# Shaping a nanobody against ribosomal RNA large subunit methyltransferase H

The target was ribosomal RNA large subunit methyltransferase H from Bacteroidota: MKIILLLVGKTEFPWVRSGIELYEERLKHYVSYQRIEIQELKATSSLTRQQIKEREGDAIMKYLKPNDELILMDERGEEFTSERFASQIEKKSIHGTKNVVFAIGGAYGFSDDIYKRANEKISLSKMTFSHQMVRVIFLEQLYRAYTIIKGEPYHHK

The starting binder was a nanobody: QVQLVESGGGSVQAGGSLRLSCAASGKTSQILLMGWFRQAPGKEREGVAALDTVIGDTYYADSVKGRFTVSLDNAKNTVYLQMNSLKPEDTALYYCAAVNDIPFDPLDPDNYDYWGQGTQVTVSA

Predicted complex (target, then binder):
Amino acid sequence: MKIILLLVGKTEFPWVRSGIELYEERLKHYVSYQRIEIQELKATSSLTRQQIKEREGDAIMKYLKPNDELILMDERGEEFTSERFASQIEKKSIHGTKNVVFAIGGAYGFSDDIYKRANEKISLSKMTFSHQMVRVIFLEQLYRAYTIIKGEPYHHK
Amino acid sequence: QVQLVESGGGSVQAGGSLRLSCAASGKTSQILLMGWFRQAPGKEREGVAALDTVIGDTYYADSVKGRFTVSLDNAKNTVYLQMNSLKPEDTALYYCAAVNDIPFDPLDPDNYDYWGQGTQVTVSA
């Protein structure tokens, strides 16, 4: 199984980049992993928020194969414990899922077409986090999930 | 950090062909787009061709469409530029470039973070 983290917008801050790289370095020992960053469009006199979401959605769609599982990071998504998140990841691997794509959207969120394509939506918290911060938090949680799956001494119940 | 090394430049008569190579090393798994740029004397650096390393999409400047082909060898982390039907106007210093995100304009040099040293292509009339 391959995991793809698909991000709208560059990683902007050095401390965020360092956090991402820390957990990506750890993750590569457990799973095939790739990060894809798509440039974020900014609203202008010629581009509305809705047009930006649609163009970003079209760009996201280019990186999805028909059988890929698309999971959106969305505040309205289902919240999981670390154990349940690990269980969900393990189930996808056991069921022979080839690619799991986790997507974090741009400042204006996802297009309607992306919501229609998505298989699941998950939320890290009812609280709002910056899209930059979510990248580090998600990757730490993904690494934690693999330590649970492998029975390794990082996670404490 | 990514290092890029171009090779294959040289002199050729108009109508001839050359193949440029760009070998990438370092943190190459993070490279999402690779491009070829050129700078003629007294001109600004311009985009020639680019390749999306994930989905294989290619992009070409209008001045080279149908004559130049960009391709990738994933096993060698090497991008190629096959230049056919060369013209004196193609004379320039050719640069390889790479970036870790997907820009909406893949031929804009300002969107690229990593650059090679360049290889000279000279096309005589």
């Amino acid at each position: 199984m391959k995991i793809i983290l698909l991000l709208v917008g560059k990683t902007e801050f050095p401390w965020v980049r360092s956090g991402i790289e820390l957990y990506e370095e750890r993750l590569k020992h457990y799973v095939s992993y790739q990060r894809i960053e798509i440039q974020e469009l900014k609203a202008t006199s010629s581009l509305t928020r809705q047009q930006i979401k649609e163009r970003e959605g079209d760009a996201i769609m280019k990186y999805l194969k028909p059988n890929d599982e698309l999971i959106l990071m969305d505040e309205r998504g289902e919240e999981f414990t670390s154990e349940r998140f690990a269980s969900q990841i393990e189930k996808k691997s056991i069921h022979g899922t080839k690619n799991v794509v986790f997507a974090i959207g741009g400042a204006y969120g996802f297009s309607d077409d992306i919501y229609k394509r998505a298989n699941e939506k998950i939320s890290l918290s009812k609280m709002t986090f910056s899209h930059q911060m979510v990248r580090v938090i998600f990757l730490e949680q993904l690494y934690r999930a693999y330590t649970i799956i492998k029975g390794e001494p990082y996670h404490h119940k | 950090q990514v290092q890029l090394v171009e090779s294959g430049g040289g002199s050729v008569q108009a109508g001839g062909s050359l193949r440029l190579s760009c070998a990438a090393s370092g943190k190459t798994s993070q490279i999402l787009l690779m491009g070829w740029f050129r700078q003629a004397p007294g001109k600004e650096r311009e985009g020639v061709a680019a390749l999306d390393t994930v989905i294989g999409d290619t992009y070409y400047a209008d001045s080279v469409k149908g004559r130049f082909t960009v391709s990738l060898d994933n096993a060698k982390n090497t991008v190629y530029l096959q230049m056919n039907s060369l013209k004196p106007e193609d004379t320039a210093l050719y640069y390889c470039a790479a970036v870790n995100d997907i820009p909406f304009d893949p031929l804009d040099p300002d969107n690229y973070d990593y650059w090679g040293q360049g290889t000279q292509v000279t096309v005589s009339a």

The target site comprised strand residues Q34, I36, E37 and I38, loop residues K10, Q39 and L41, and helical residues E21, R55, E56, A59, K62 and Y63. Numbering runs sequentially along each chain, without an antibody scheme. All structures and binding effects were computed rather than measured, and may be mistaken.

## Step 1: V54R and F104Y

The starting nanobody, the first running best, had no reliable placement on the target. Its V54 in CDR2 became arginine, and F104 in CDR3 became tyrosine. Predicted affinity decreased, and the pair was dropped. Neither model offered dependable contacts to explain why.

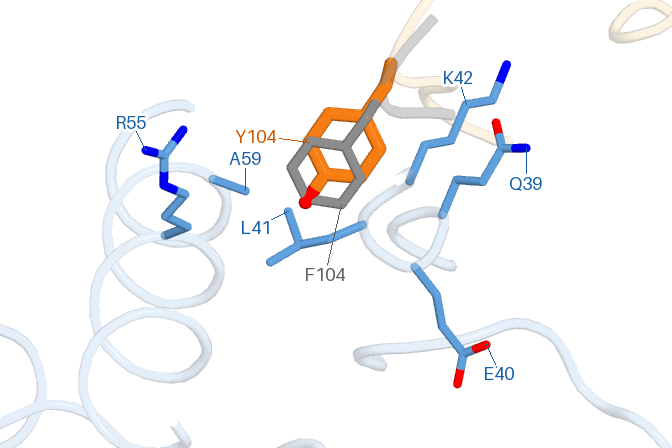
F104Y, with the old side chain gray, the new one orange, and target residues including Q39, L41 and A59 blue. Dashes in these pictures mark polar contacts in a single prediction; some don't hold up in repeat predictions, and the text doesn't count them.

## Step 2: D52V, N100H and I102W

D52V removed a CDR2 charge, while N100H and I102W added rings to CDR3. The combination lowered predicted affinity and was discarded. With placement still uncertain, the cause was unclear.

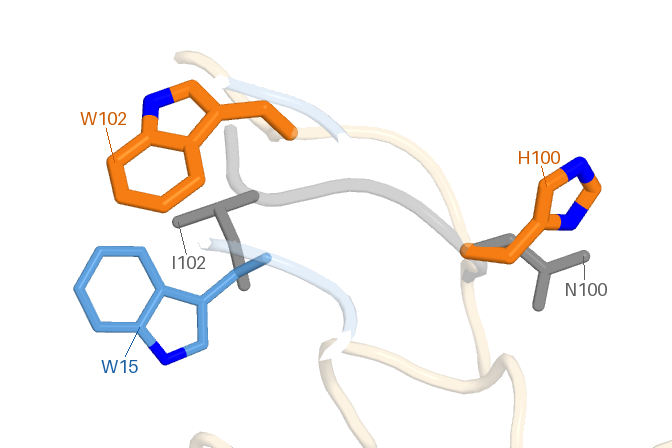
I102W and N100H near target W15, with the old binder laid onto the new pose.

## Step 3: S29F

In CDR1, small, polar S29, which had no assignable partner, became phenylalanine. Predicted affinity fell, again without interpretable contacts, so the starting design remained the running best.

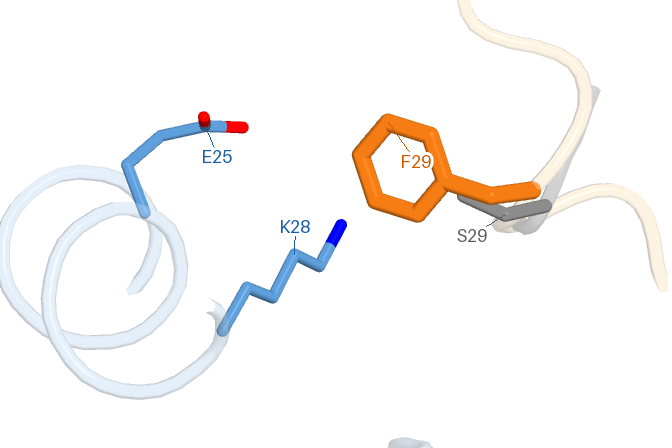
S29F with target E25 and K28.

## Step 4: D101Y

Tyrosine replaced acidic D101 in CDR3 of the still unplaced nanobody. Predicted affinity increased greatly, making this the running best. The binder now adopted a defined position, with Y101 against target K10 and E37. The ring probably covered their side-chain carbons, and removing aspartate may have relieved repulsion from E37.

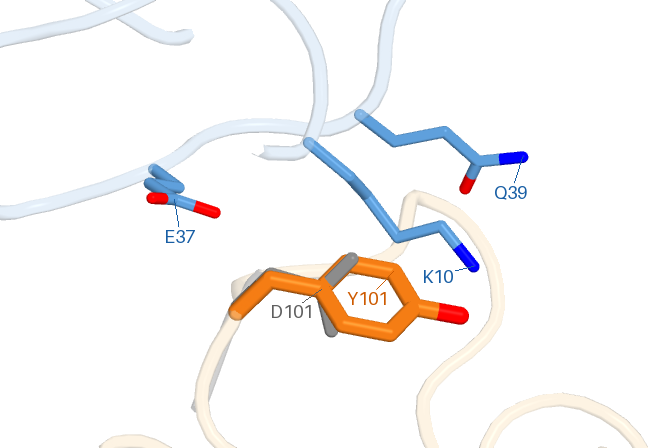
D101Y with target K10, E37 and Q39.

## Step 5: Q30I, D52A and I55Y

Before these replacements, binder Q30 grazed target E21, D52 hydrogen-bonded to target Y63, and I55 rested against target K62 and Y63. A large decrease in predicted affinity ruled out the set, and the binder's position became uncertain. Losing the hydrogen bond or crowding position 55 could have contributed.

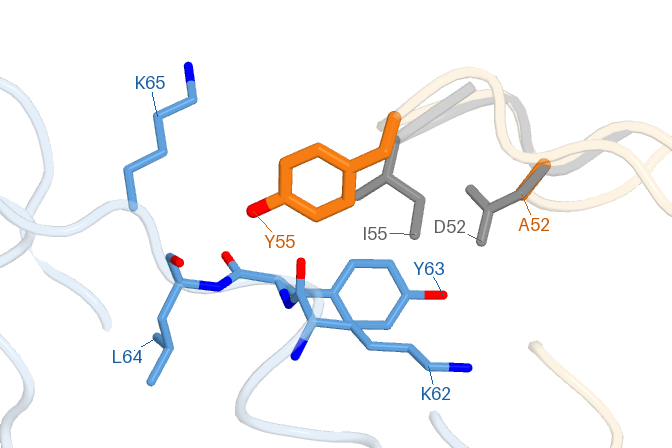
I55Y and D52A near target K62 and Y63, with the variant laid onto the earlier pose.

## Step 6: I102V

Binder I102, here shortened to valine, touched target I38 and Y63 and formed backbone-to-backbone hydrogen bonds with E37 and Q39. Predicted affinity was essentially unchanged, and isoleucine stayed. Valine preserved all these interactions, which likely explained the tolerance.

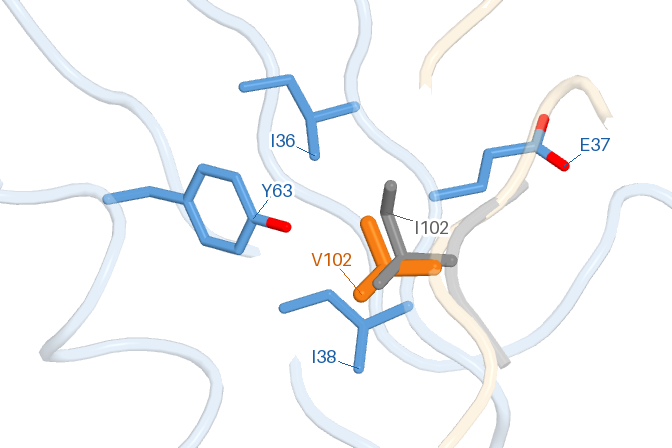
I102V with target I36, E37, I38 and Y63.

## Step 7: I55L and Y101N

Leucine replaced I55 beside target K62 and Y63, and asparagine replaced Y101 beside target K10 and E37. Predicted affinity decreased, so neither was kept. Both positions retained their partners, but binder I102 lost target I38, while F104 reached target A59 and N111 bonded to target Q39. Asparagine may have supplied too little nonpolar surface, although its effect was not isolated.

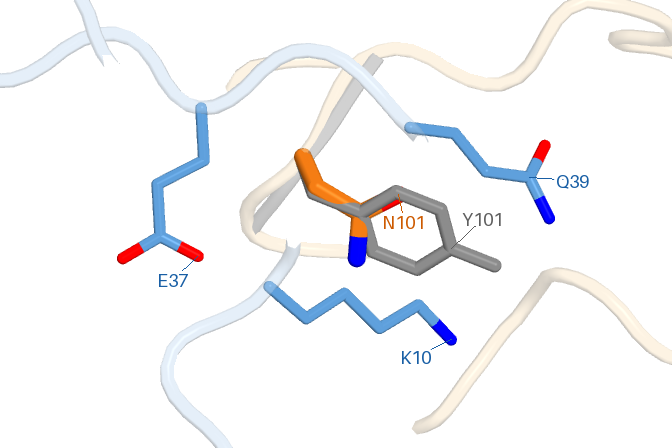
Y101N with target K10, E37 and Q39.

## Step 8: S29F and P103V

S29F returned alongside P103V in CDR3. Binder S29 had no consistent partner, and P103 only brushed target Q39. Together they increased predicted affinity and joined the running best. Their own contacts were unchanged, but Y101 gained packing against target G9 and I38 and a hydrogen bond to the E40 backbone. Removing proline may have let the loop settle, though F29 could also have contributed.

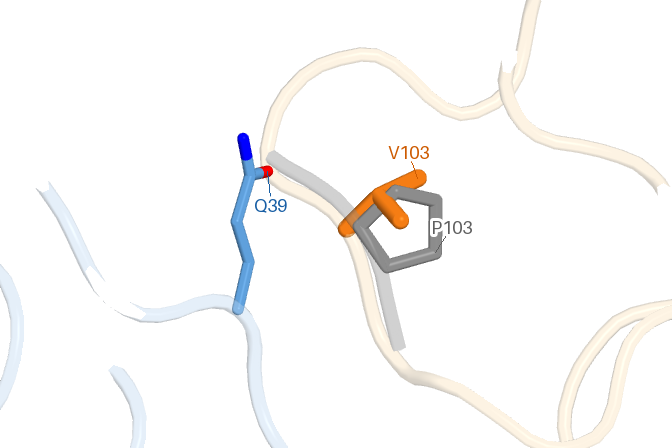
P103V beside target Q39.

## Step 9: Y101P

Proline replaced Y101, which now contacted target G9, K10 and E37 through E40. Predicted affinity dropped sharply, and tyrosine was retained. The variant had no dependable placement, plausibly because proline removed the aromatic surface and constrained the backbone next to its pairing with the target.

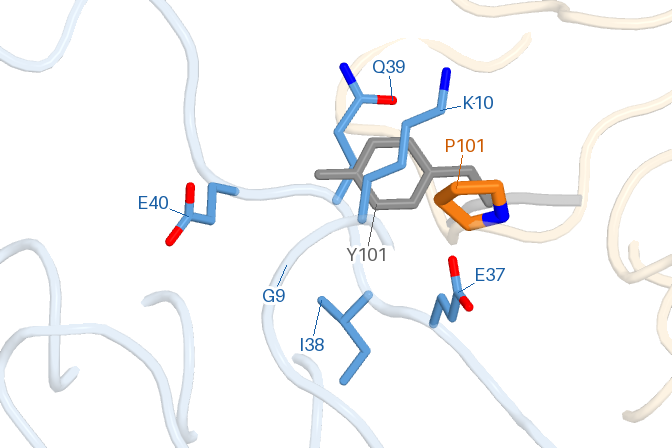
Y101P with target G9, K10 and E37 through E40.

## Step 10: D113Y

D113 in CDR3, in marginal contact with target K10, became tyrosine. The replacement reduced predicted affinity and was set aside. Y113 found no lasting partner, so a weak attraction to the lysine may have been lost without compensation.

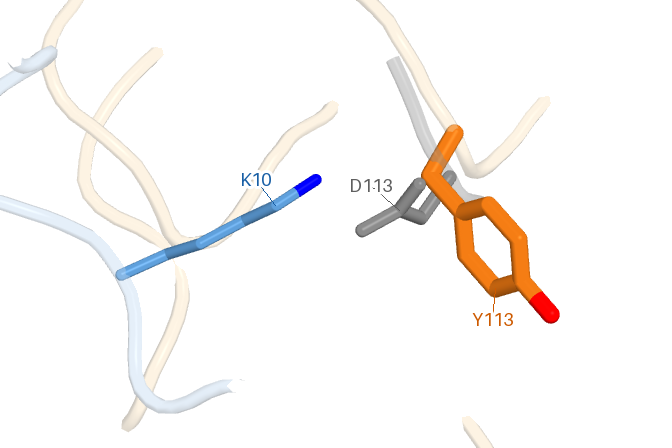
D113Y near target K10.

## Step 11: Y59F, Y101S and F104I

Binder Y59 skimmed target K62, Y101 lay across the K10 and E37 patch, and F104 touched target Q39, L41, R55 and A59. Replacing all three greatly decreased predicted affinity, and the running best stood. F59 had no regular contact, S101 kept only target K10 and E37, and I104 kept L41 and its backbone bond to Q39. Lost CDR3 packing probably outweighed contacts gained elsewhere.

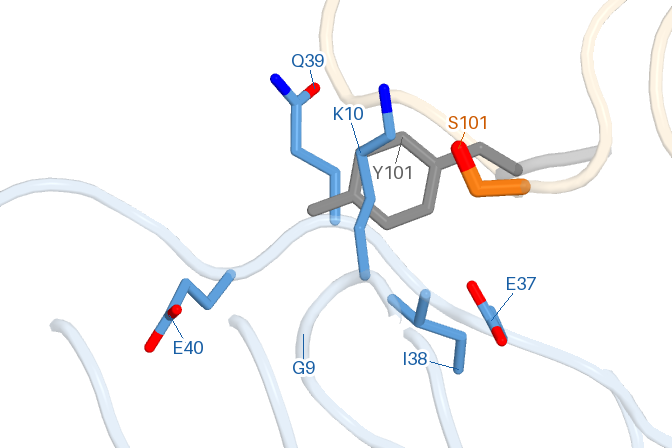
Y101S with target G9, K10 and E37 through E40.

## Step 12: Y101L and F104N

The same CDR3 rings, on either side of the paired backbone, became leucine and asparagine. Predicted affinity held about level, and the rings stayed. L101 covered target K10, E37, I38 and Q39, while N104 traded packing for a side-chain hydrogen bond to target Q39. Nonpolar bulk at 101 apparently could serve without aromaticity, at least in this pairing.

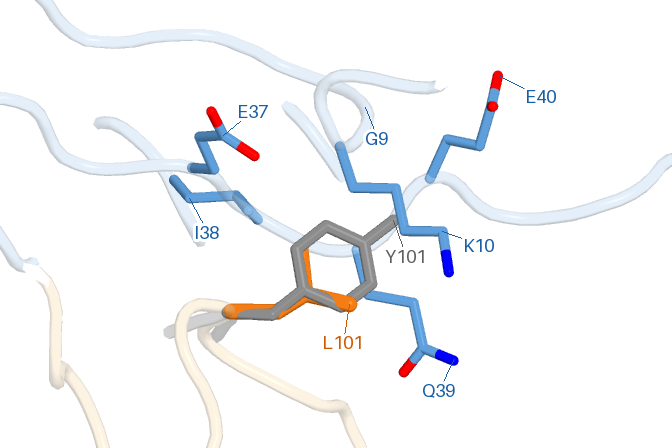
Y101L with target G9, K10 and E37 through E40.

## Step 13: Y101E and V103Q

Glutamate replaced Y101 near target K10 and E37, and glutamine replaced V103 at the fringe of target Q39. Predicted affinity declined, and both were dropped. E101 nevertheless kept much of the packing and bonded to the target K10 backbone, while Q103 settled against target Q39. A negative charge near target E37 may have been costly, as suspected for the original aspartate.

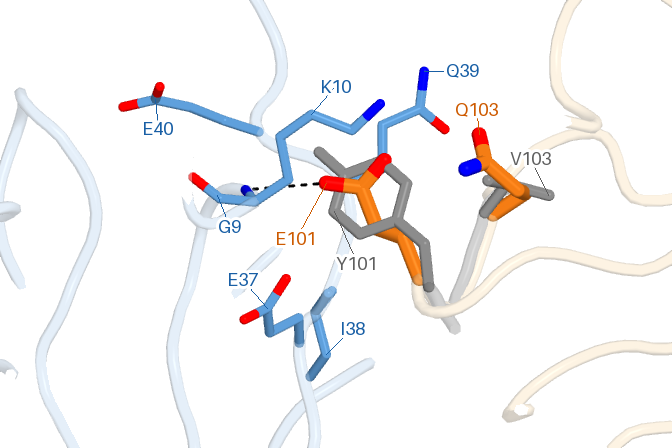
Y101E and V103Q with target residues including K10, E37 and Q39.

## Step 14: I102Y, F104Y and D105L

Binder I102 lay against target I38 and Y63, F104 against target Q39, L41, R55 and A59, and D105 had no persistent partner. With these replacements predicted affinity rose, giving a new running best.

Y102 kept the backbone pairing and extended its packing to target A59 and K62. Y104 lost target R55 but added a hydrogen bond to the Q39 backbone, and V103 also engaged Q39. These gains probably outweighed contacts lost by binder V54 and Y101, though no single replacement could be credited.

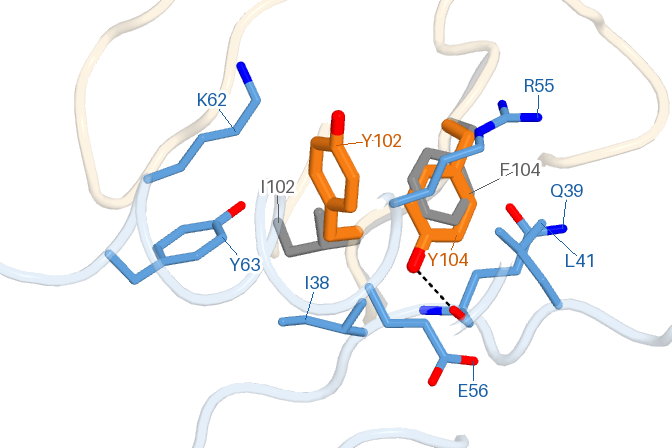
I102Y and F104Y with target residues including I38, Q39, L41, K62 and Y63.

## Step 15: Y102I, V103P and Y104F

Binder residues 102 to 104, which spanned the target's strand and the helix bearing A59, reverted to their starting identities. Predicted affinity decreased steeply, and the reversions were abandoned. The binder shifted to another surface, with I102 near target K92 and H95, and F104 among target I71, F85 and I89. The same segment had occupied the original site in step 4, so its behavior apparently depended on the surrounding sequence.

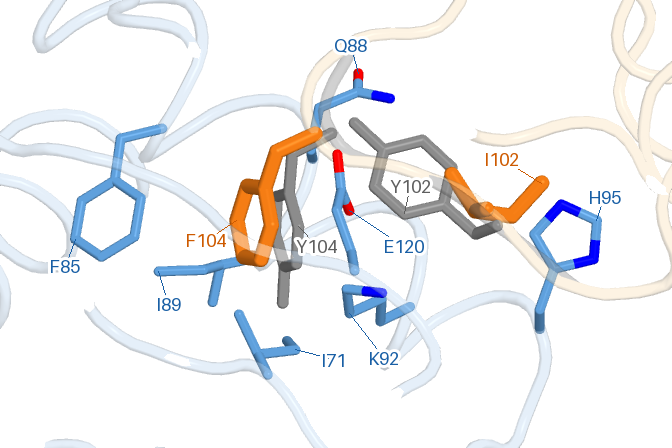
Y104F and Y102I near target F85, I89, K92 and H95, with the old binder laid onto the new pose.

## Step 16: V54W, Y101L and Y102S

Binder V54 touched target Y63, Y101 covered target K10, E37 and Q39, and Y102 bridged strand and helix. Their replacement lowered predicted affinity and was not adopted. W54 spread onto target K2, I4, Q34 and I36, and L101 added target I38. S102 bonded to target Y63 but lost A59 and K62, while binder D57 lost its salt bridge to K62. A looser hold on the helix was a plausible cause.

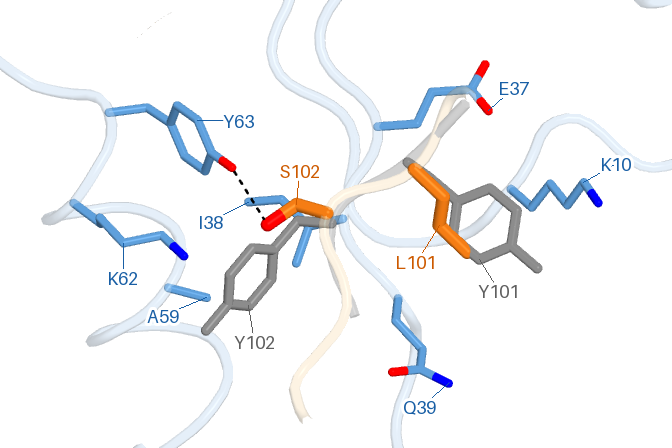
Y102S and Y101L with target residues including K10, I38, A59, K62 and Y63.

## Step 17: D52L and Y102F

Leucine replaced D52, the hydrogen-bond partner of target Y63, and Y102 lost its hydroxyl between strand and helix. Predicted affinity went down, leaving the running best unchanged. F102 preserved the tyrosine's contacts, whereas L52 scarcely reached Y63. The missing hydrogen bond seemed the likelier cause, although the replacements were not separated.

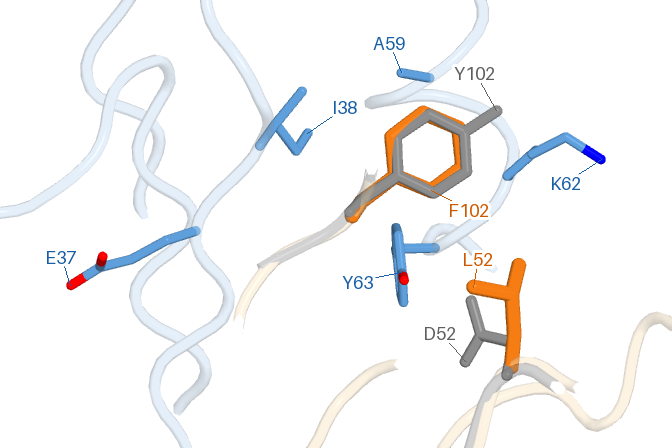
Y102F and D52L with target E37, I38, A59, K62 and Y63.

## The resulting design

The best design overall came from step 14: QVQLVESGGGSVQAGGSLRLSCAASGKTFQILLMGWFRQAPGKEREGVAALDTVIGDTYYADSVKGRFTVSLDNAKNTVYLQMNSLKPEDTALYYCAAVNYYVYLPLDPDNYDYWGQGTQVTVSA

It carried S29F, D101Y, I102Y, P103V, F104Y and D105L, with a confidently modelled interface and far higher predicted affinity than the start.

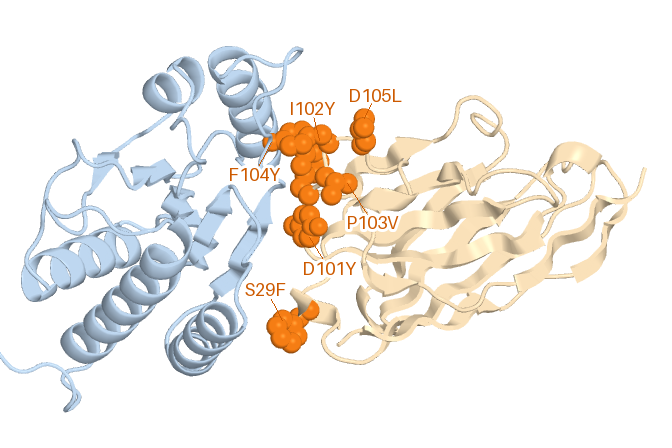
The final complex, with the target pale blue, the binder pale orange and side chains differing from the start as orange spheres.

## What the target wanted from a binder

The predictions favored a CDR3 whose backbone paired with target E37 and Q39 through position 102, with bulky side chains around it. The clearest preference was tyrosine at 101, against target K10 and E37, with leucine tolerated in one combination. Evidence from grouped replacements supported a ring at 102 reaching target A59, K62 and Y63, valine at 103, and tyrosine at 104 to combine packing with hydrogen bonding.

In CDR2, the favored models used D52 to hydrogen-bond to target Y63, aliphatic V54 and I55 to pack around it, and D57 to pair with target K62. In CDR1, K27 and Q30 supplied polar partners for target E21.

The predictions disfavored proline at binder position 101 and tyrosine at 113, along with combinations that put small polar or acidic residues at 101, shrank Y102 or removed D52. Additional contacts elsewhere did not reliably compensate for losses at these positions.